# Swapping side chains around an arginine

An arginine reaches out from a helix of our target, a bacterial DNA-binding protein, placing a positive charge beside a mostly hydrophobic patch. Facing it is an 82-residue minibinder. Every structure and outcome here is computed, and no binding has been measured.

Target sequence: MSNSFLRVDEVAAELGVSKSYAYKVVQRLNKQLKDMGYLTIAGRVNKKYFEKMVCYGEPVNLERKGSNGGI

Starting binder: QSETDRKLANVARNFRRIDRILKENKNLSLAELDILDVGVEIQYLFLRRYGKGNPDFFRKYKALAFRLLRIIKKKMKAVKAQ

The predicted pose of the binder on its target:
Amino acid sequence: MSNSFLRVDEVAAELGVSKSYAYKVVQRLNKQLKDMGYLTIAGRVNKKYFEKMVCYGEPVNLERKGSNGGI
Amino acid sequence: QSETDRKLANVARNFRRIDRILKENKNLSLAELDILDVGVEIQYLFLRRYGKGNPDFFRKYKALAFRLLRIIKKKMKAVKAQ
Repeated sequence: MSNSFLRVDEVAAELGVSKSYAYKVVQRLNKQLKDMGYLTIAGRVNKKYFEKMVCYGEPVNLERKGSNGGI
Repeated sequence: QSETDRKLANVARNFRRIDRILKENKNLSLAELDILDVGVEIQYLFLRRYGKGNPDFFRKYKALAFRLLRIIKKKMKAVKAQ
């Protein structure tokens, strides 16, 4: 259980929501990551991707070719 | 208090950034719009968690969040109709 992935209960705590709500968020984020070709693990979410969404409101993918506006 | 203020400043900045992306990019894909939609939802959750002590801030950014969700939904429908 490395620092590379967050569990649903960790996401729930971070967002201040129920575990069932957090599970839906994790599923949605993992669908986005899977569609981009990234590794996903059921019941967990890539920690850097989640932190990007929390801290910057946009994922890394929208910044791939453009300016660094999403730090 | 200082951490709460930092979290709210980040929320405000992130809503404004998403607004800018939507205004400056007229041809966003469904995948890109879904990413922005989740981004707005997450920022709104932080607004609810940390913004209760600042009603004027909360009202302002709640209005912005719902406007952004409406814009994103409208853009998704337009892309699907193409």

That arginine is target R28, and the binder's second helix meets it with D34, D37 and E41. The same helix lays V38, I42, L45 and F46 along the patch, while the first helix follows the target loop from C55 to E58.

Each variant is built from and compared with the parent sequence, meaning the best design so far. Residues belong to the binder unless marked as the target's.

## Q43W

Is it true that Q43W would outperform the parent sequence? No, it is predicted to bind less well. Q43, on the second helix, hydrogen-bonds to the backbone of target M53 and V54. With tryptophan the binder cannot be placed reliably, perhaps because a bulky ring cannot reproduce the amide's bonds.

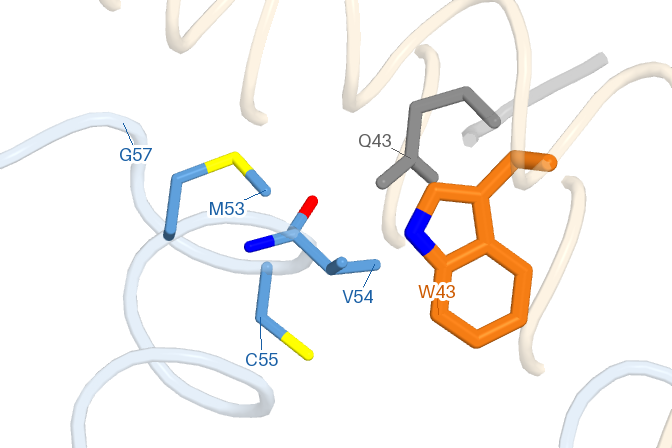
Q43W near target M53, V54 and C55, with the old side chain gray, the new one orange and target residues blue. Throughout, dashed lines are the polar contacts of just the one model drawn; the text counts only contacts that most of the models share.

## I21A/I35L

Does I21A/I35L compromise binding? Yes, predicted binding weakens. I21 on the first helix only grazes target E58, while I35 on the second rests against target Q32 and P59. The variant's position on the target is uncertain, and either the trimmed side chain or the shifted branch could be responsible.

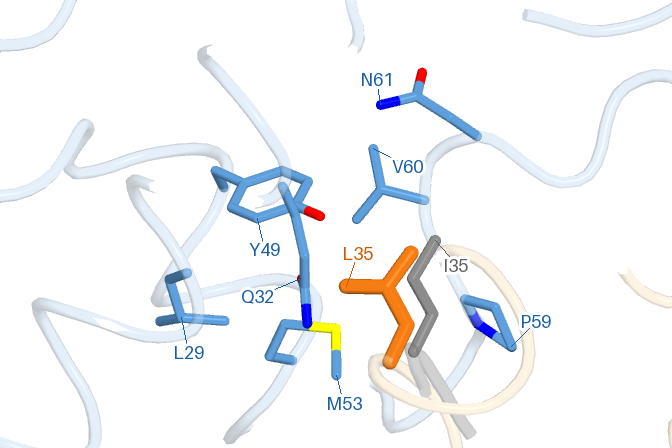
I35L among target L29, Q32, M53 and P59.

## R17L/D37Q

Would R17L/D37Q cost the binder some of its grip? Yes, a loss is predicted. R17 on the first helix forms a salt bridge with target E58, as D37 does with target R28. Both swaps remove a charge, and no dependable complex emerges. Lost charge pairing is a plausible cause, though the swaps are not separated here.

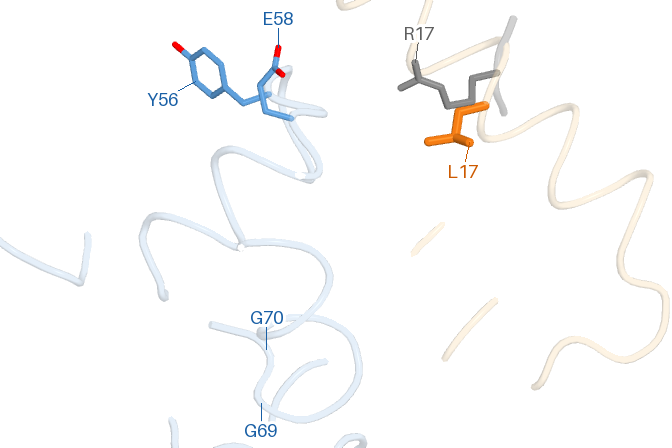
R17L beside target Y56 and E58.

## R13M/V38E

How does R13M/V38E alter recognition of the target? Modelled recognition worsens. R13 on the first helix hydrogen-bonds to the backbone of target C55, and V38 nestles against target R28 and M53. The variant has no clear docking position. Methionine may forfeit that hydrogen bond, or glutamate may be costly to bury, even near an arginine.

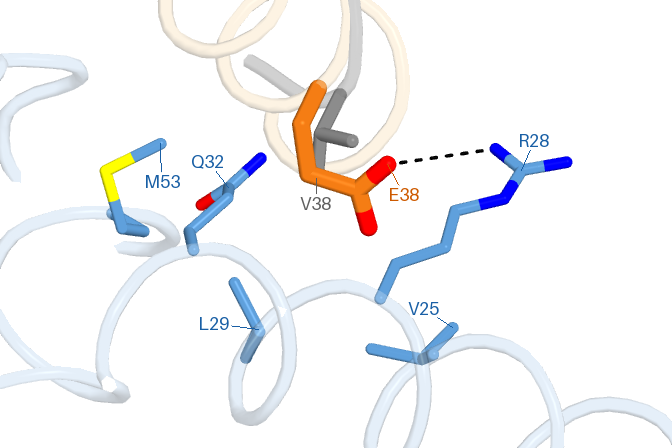
V38E facing target V25, R28, L29 and M53.

## N14T

Would you expect N14T to help the binder engage? Predicted engagement is about the same, so the parent sequence stays. N14, on the first helix, hydrogen-bonds to the backbone of target C55 and leans on target Y56. Threonine merely brushes target Y56 and G57, which suggests that the asparagine's contacts bring little net benefit.

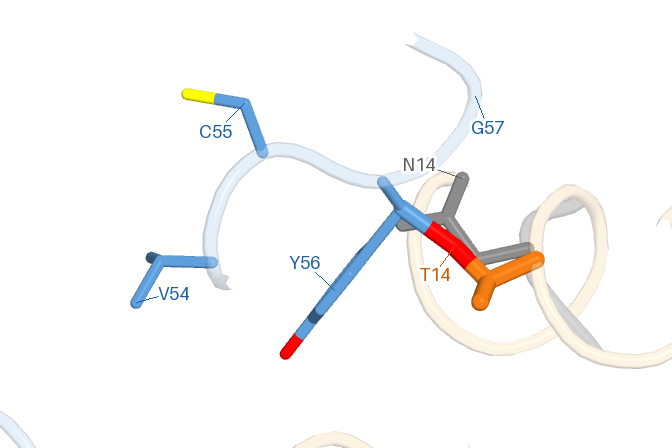
N14T alongside target V54, C55, Y56 and G57.

## I18V/E32D

Would I18V/E32D beat the parent sequence? No, the two roughly tie in predicted binding, and neither swap is kept. Shortening I18 on the first helix gives up its contact with target G57. On the second helix, E32 has no consistent partner, whereas D32 touches target L62, as I35 now does. The gains and losses may offset each other.

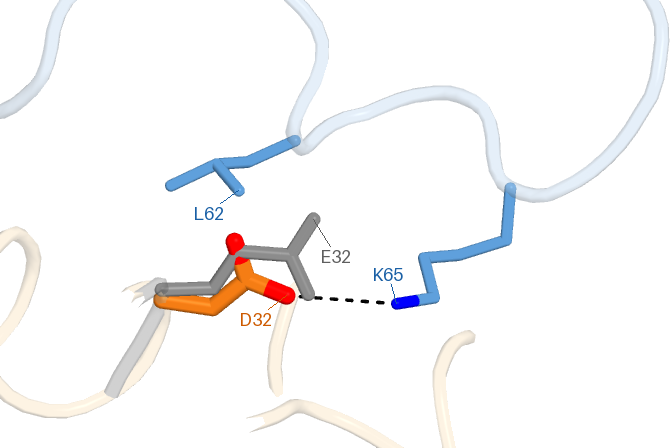
E32D near target L62 and K65.

## D34L/Q43H

Is binding compromised by D34L/Q43H? Yes, it is expected to suffer. D34 forms a salt bridge with target R28 and hydrogen-bonds to target Q32, while Q43 holds the backbone of target M53 and V54. The variant's placement is unresolved. Leucine cannot supply the charge and histidine may miss the backbone, so either could contribute.

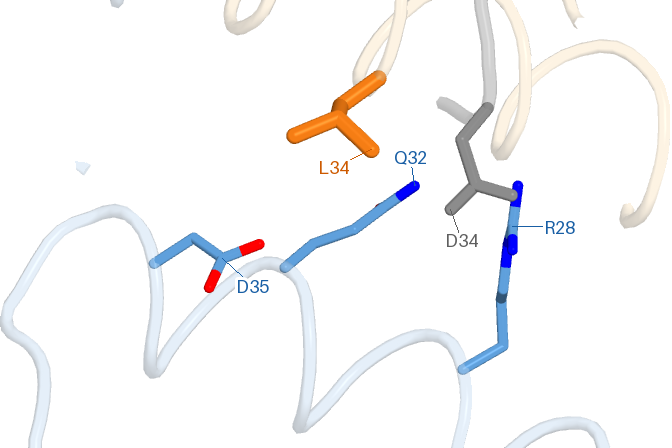
D34L next to target R28, Q32 and D35.

## E32W/D34Y

Is it true that E32W/D34Y would give up some binding? Yes, computed binding falls. E32 has no lasting contact to lose, but tyrosine at 34 removes an acid paired with target R28. That loss or the bulk of the new rings might be the cause, and the modelled complex is too uncertain to tell.

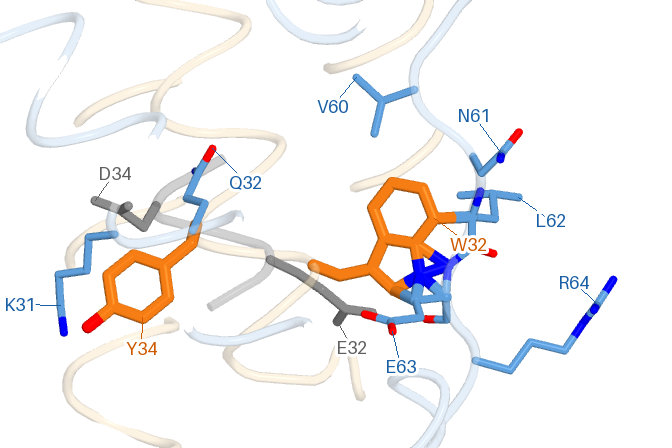
E32W/D34Y with target K31, Q32 and the stretch from V60 to R64.

## I42L/L45R

What does I42L/L45R do to recognition? It is predicted to make it worse. I42 sits against target V54, and L45 fits among target L15, V17 and Y21. No trustworthy arrangement appears for the variant. A charged arginine seems ill suited to that greasy cluster, although reshaping position 42 could also matter.

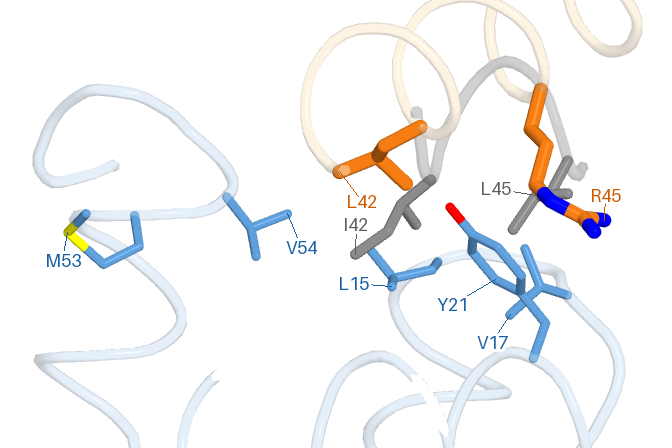
I42L/L45R opposite target L15, V17, Y21, M53 and V54.

## L45M

Should L45M help the binder engage the target? No, it is expected to hinder engagement. Methionine keeps the position hydrophobic, yet the binder no longer docks convincingly. The surface formed by target L15, V17 and Y21 may prefer leucine's compact, branched shape to a longer, more flexible chain.

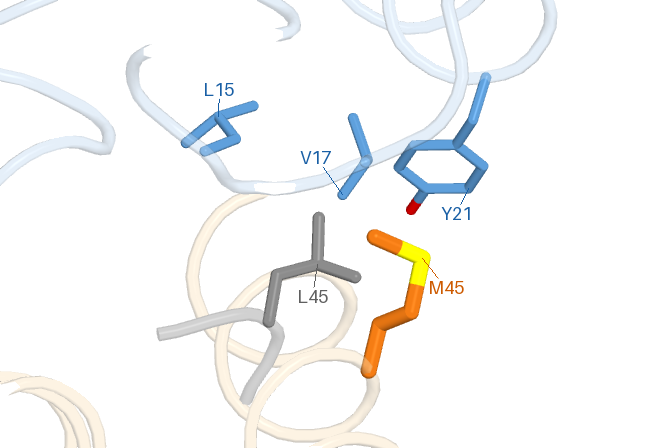
L45M against target L15, V17 and Y21.

## D37A

Would D37A bind better than the parent sequence? No, it is predicted to underperform. Alanine removes the carboxylate that pairs with target R28, leaving the binder's position in doubt. Because this swap comes alone, it suggests that the acid at 37 matters even with D34 and E41 still present.

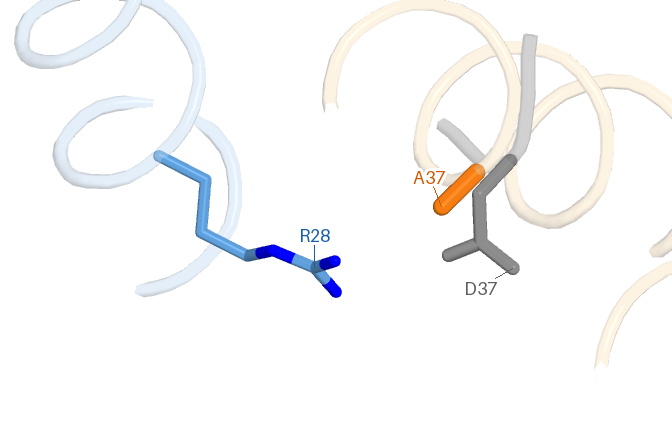
D37A across from target R28.

## N14S/D37E

Does N14S/D37E weaken binding? No, predicted binding becomes far stronger, and this variant is the new parent sequence. S14 keeps the contact with target Y56 but hydrogen-bonds to the backbone of target G57, where asparagine bonds to that of target C55. E37 preserves the salt bridge to target R28 with a longer side chain.

The binder also shifts. N10 on the first helix now touches target C55 and bonds to the backbone of target V54 and G57, while I42 leaves target V54 and R49 loses its bond to the backbone of target A13. A smaller residue by the loop and a longer acid may together allow a better seat, but neither swap can take the credit alone.

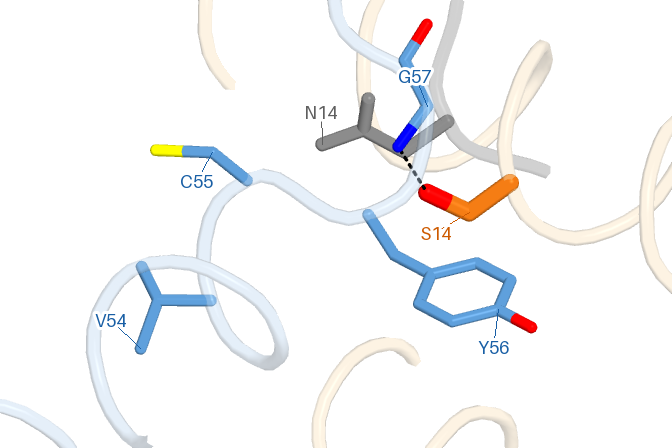
N14S beside target V54, C55, Y56 and G57.

## F46L

Would F46L cost the binder any affinity? No, it gains predicted affinity, and the swap joins the parent sequence. Leucine contacts target L15 and V54, just as phenylalanine does. Nearby, I42 settles onto target M53 and V54, and R49 regains the backbone of target A13.

On the first helix, N10 loses its bonds to the backbone of target G57 and E58, and R13 its bond to that of target G57. The smaller side chain may let the second helix fit more snugly, outweighing those losses.

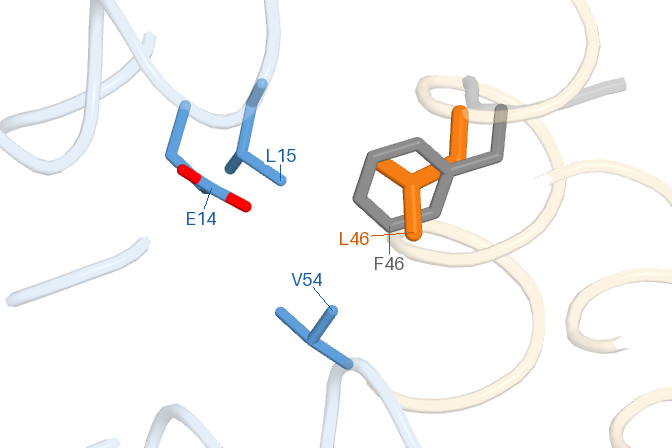
F46L with target E14, L15 and V54.

## D34T/I35W

How does D34T/I35W change recognition? In the prediction, it deteriorates sharply. In the parent sequence, D34 engages target R28 and Q32, and I35 lies against target Q32, M36 and M53. The variant finds no reliable position. Threonine drops the charge and tryptophan may crowd the target helix, but their effects cannot be told apart.

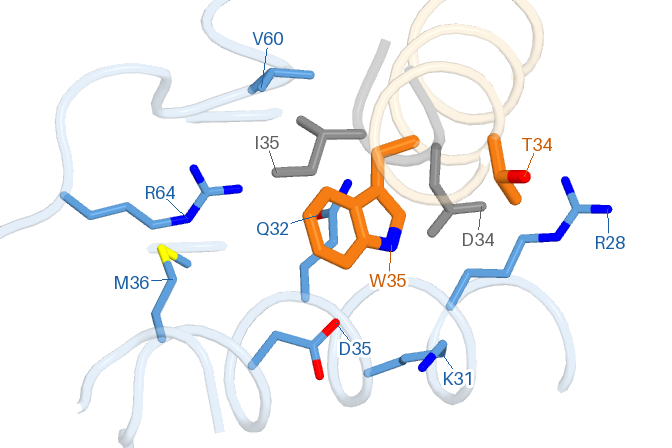
D34T/I35W near target R28, K31, Q32 and M36.

## R17L/L45Y

Would you expect R17L/L45Y to aid engagement? No, modelled engagement is far poorer. R17 now rests on target Y56 and G57 and hydrogen-bonds to the former's backbone, whereas leucine only skims target G57 and E58. Tyrosine at 45 keeps target V17 and Y21 but loses target L15, and N10 releases the backbone of target V54. Both helices lose contacts, so both swaps may contribute.

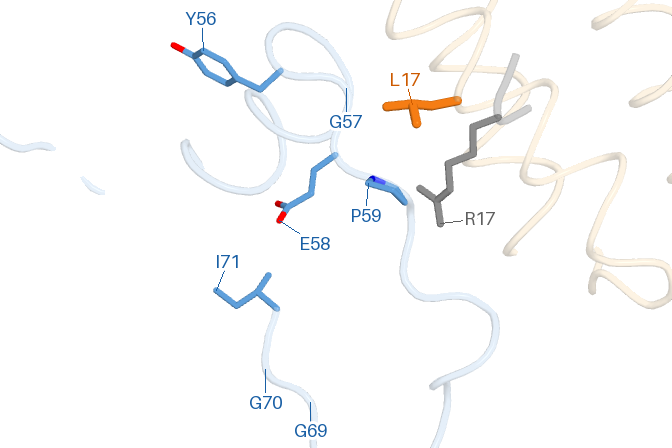
R17L by target Y56, G57, E58 and I71.

## E32F

Would E32F outdo the parent sequence? No, it is predicted to bind far less well. E32 now lies against I71, the target's last residue, while phenylalanine finds no steady partner. That small change in contacts does not readily explain so large a drop.

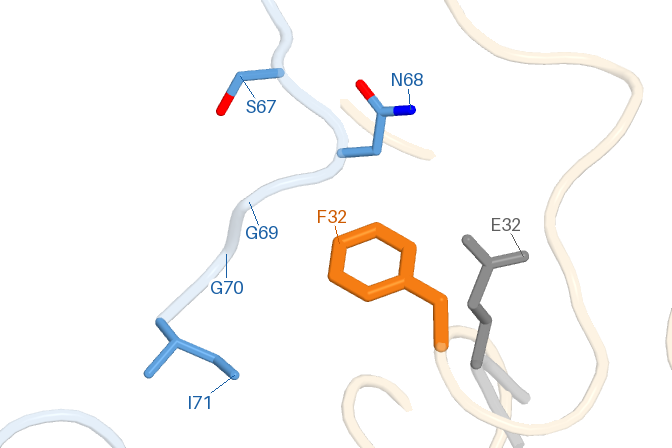
E32F near the target's tail, from S67 to I71.

## I18V/E37Y

Does I18V/E37Y compromise binding? Yes, predicted binding falls steeply. Valine loses the contact that I18 makes with target Y56, and tyrosine trades the salt bridge to target R28 for a glancing touch, although I42 gains a contact with target L29. A cost for losing the acid would agree with D37A, but I18V may share the blame, since its earlier tie involves a different partner swap and parent sequence.

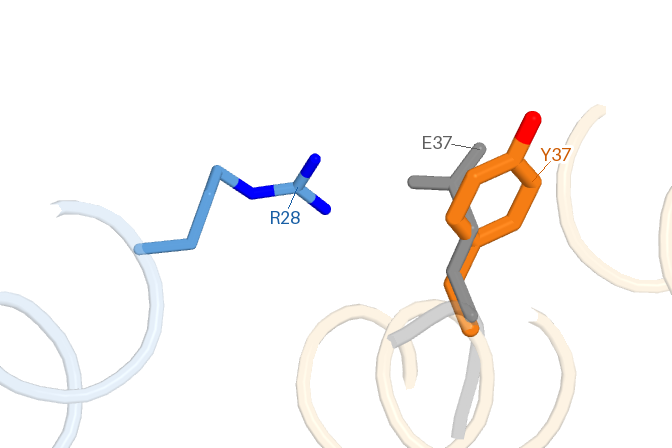
E37Y facing target R28.

## The design with N14S/D37E/F46L

The best design overall carries N14S/D37E/F46L and is predicted to bind far better than the starting binder, with a confidently modelled interface.

Final sequence: QSETDRKLANVARSFRRIDRILKENKNLSLAELDILEVGVEIQYLLLRRYGKGNPDFFRKYKALAFRLLRIIKKKMKAVKAQ

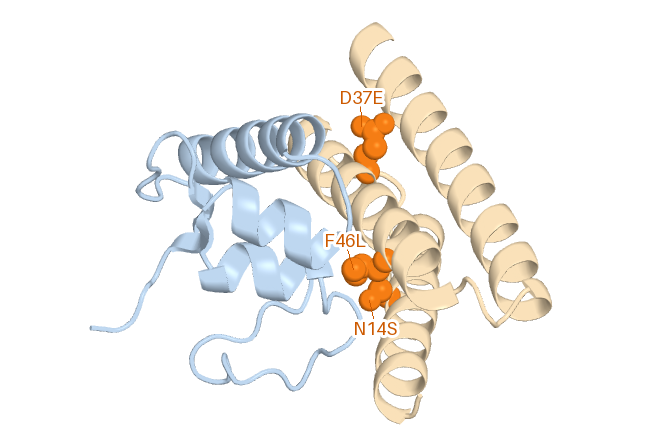
The final complex, with the target pale blue, the binder pale orange and the N14S/D37E/F46L side chains as orange spheres.

## What this target wants from a binder

The predictions favor acids around target R28, supplied by D34, E37 and E41. Every variant that removes the charge at 34 or 37 fares worse, although only D37A isolates such a loss and position 41 is untested.

Along the hydrophobic patch, they favor medium-sized, branched side chains: I35, V38 and I42 around target M53, and L45 and L46 by target L15. Leucine beats methionine at 45 and phenylalanine at 46.

Exposed target backbone calls for polar partners. Q43 bonds to target M53 and V54, R49 to target A13 and E14, and N10, S14 and R17 to the target stretch from V54 to G57, while R13 pairs with the side chain of target E58. Serine at 14 is favored together with glutamate at 37.

The predictions argue against tryptophan at 43 and phenylalanine at 32. Paired swaps also suggest caution with large rings at 34, 35, 37 or 45, charges at 38 or 45, and leucine at 17.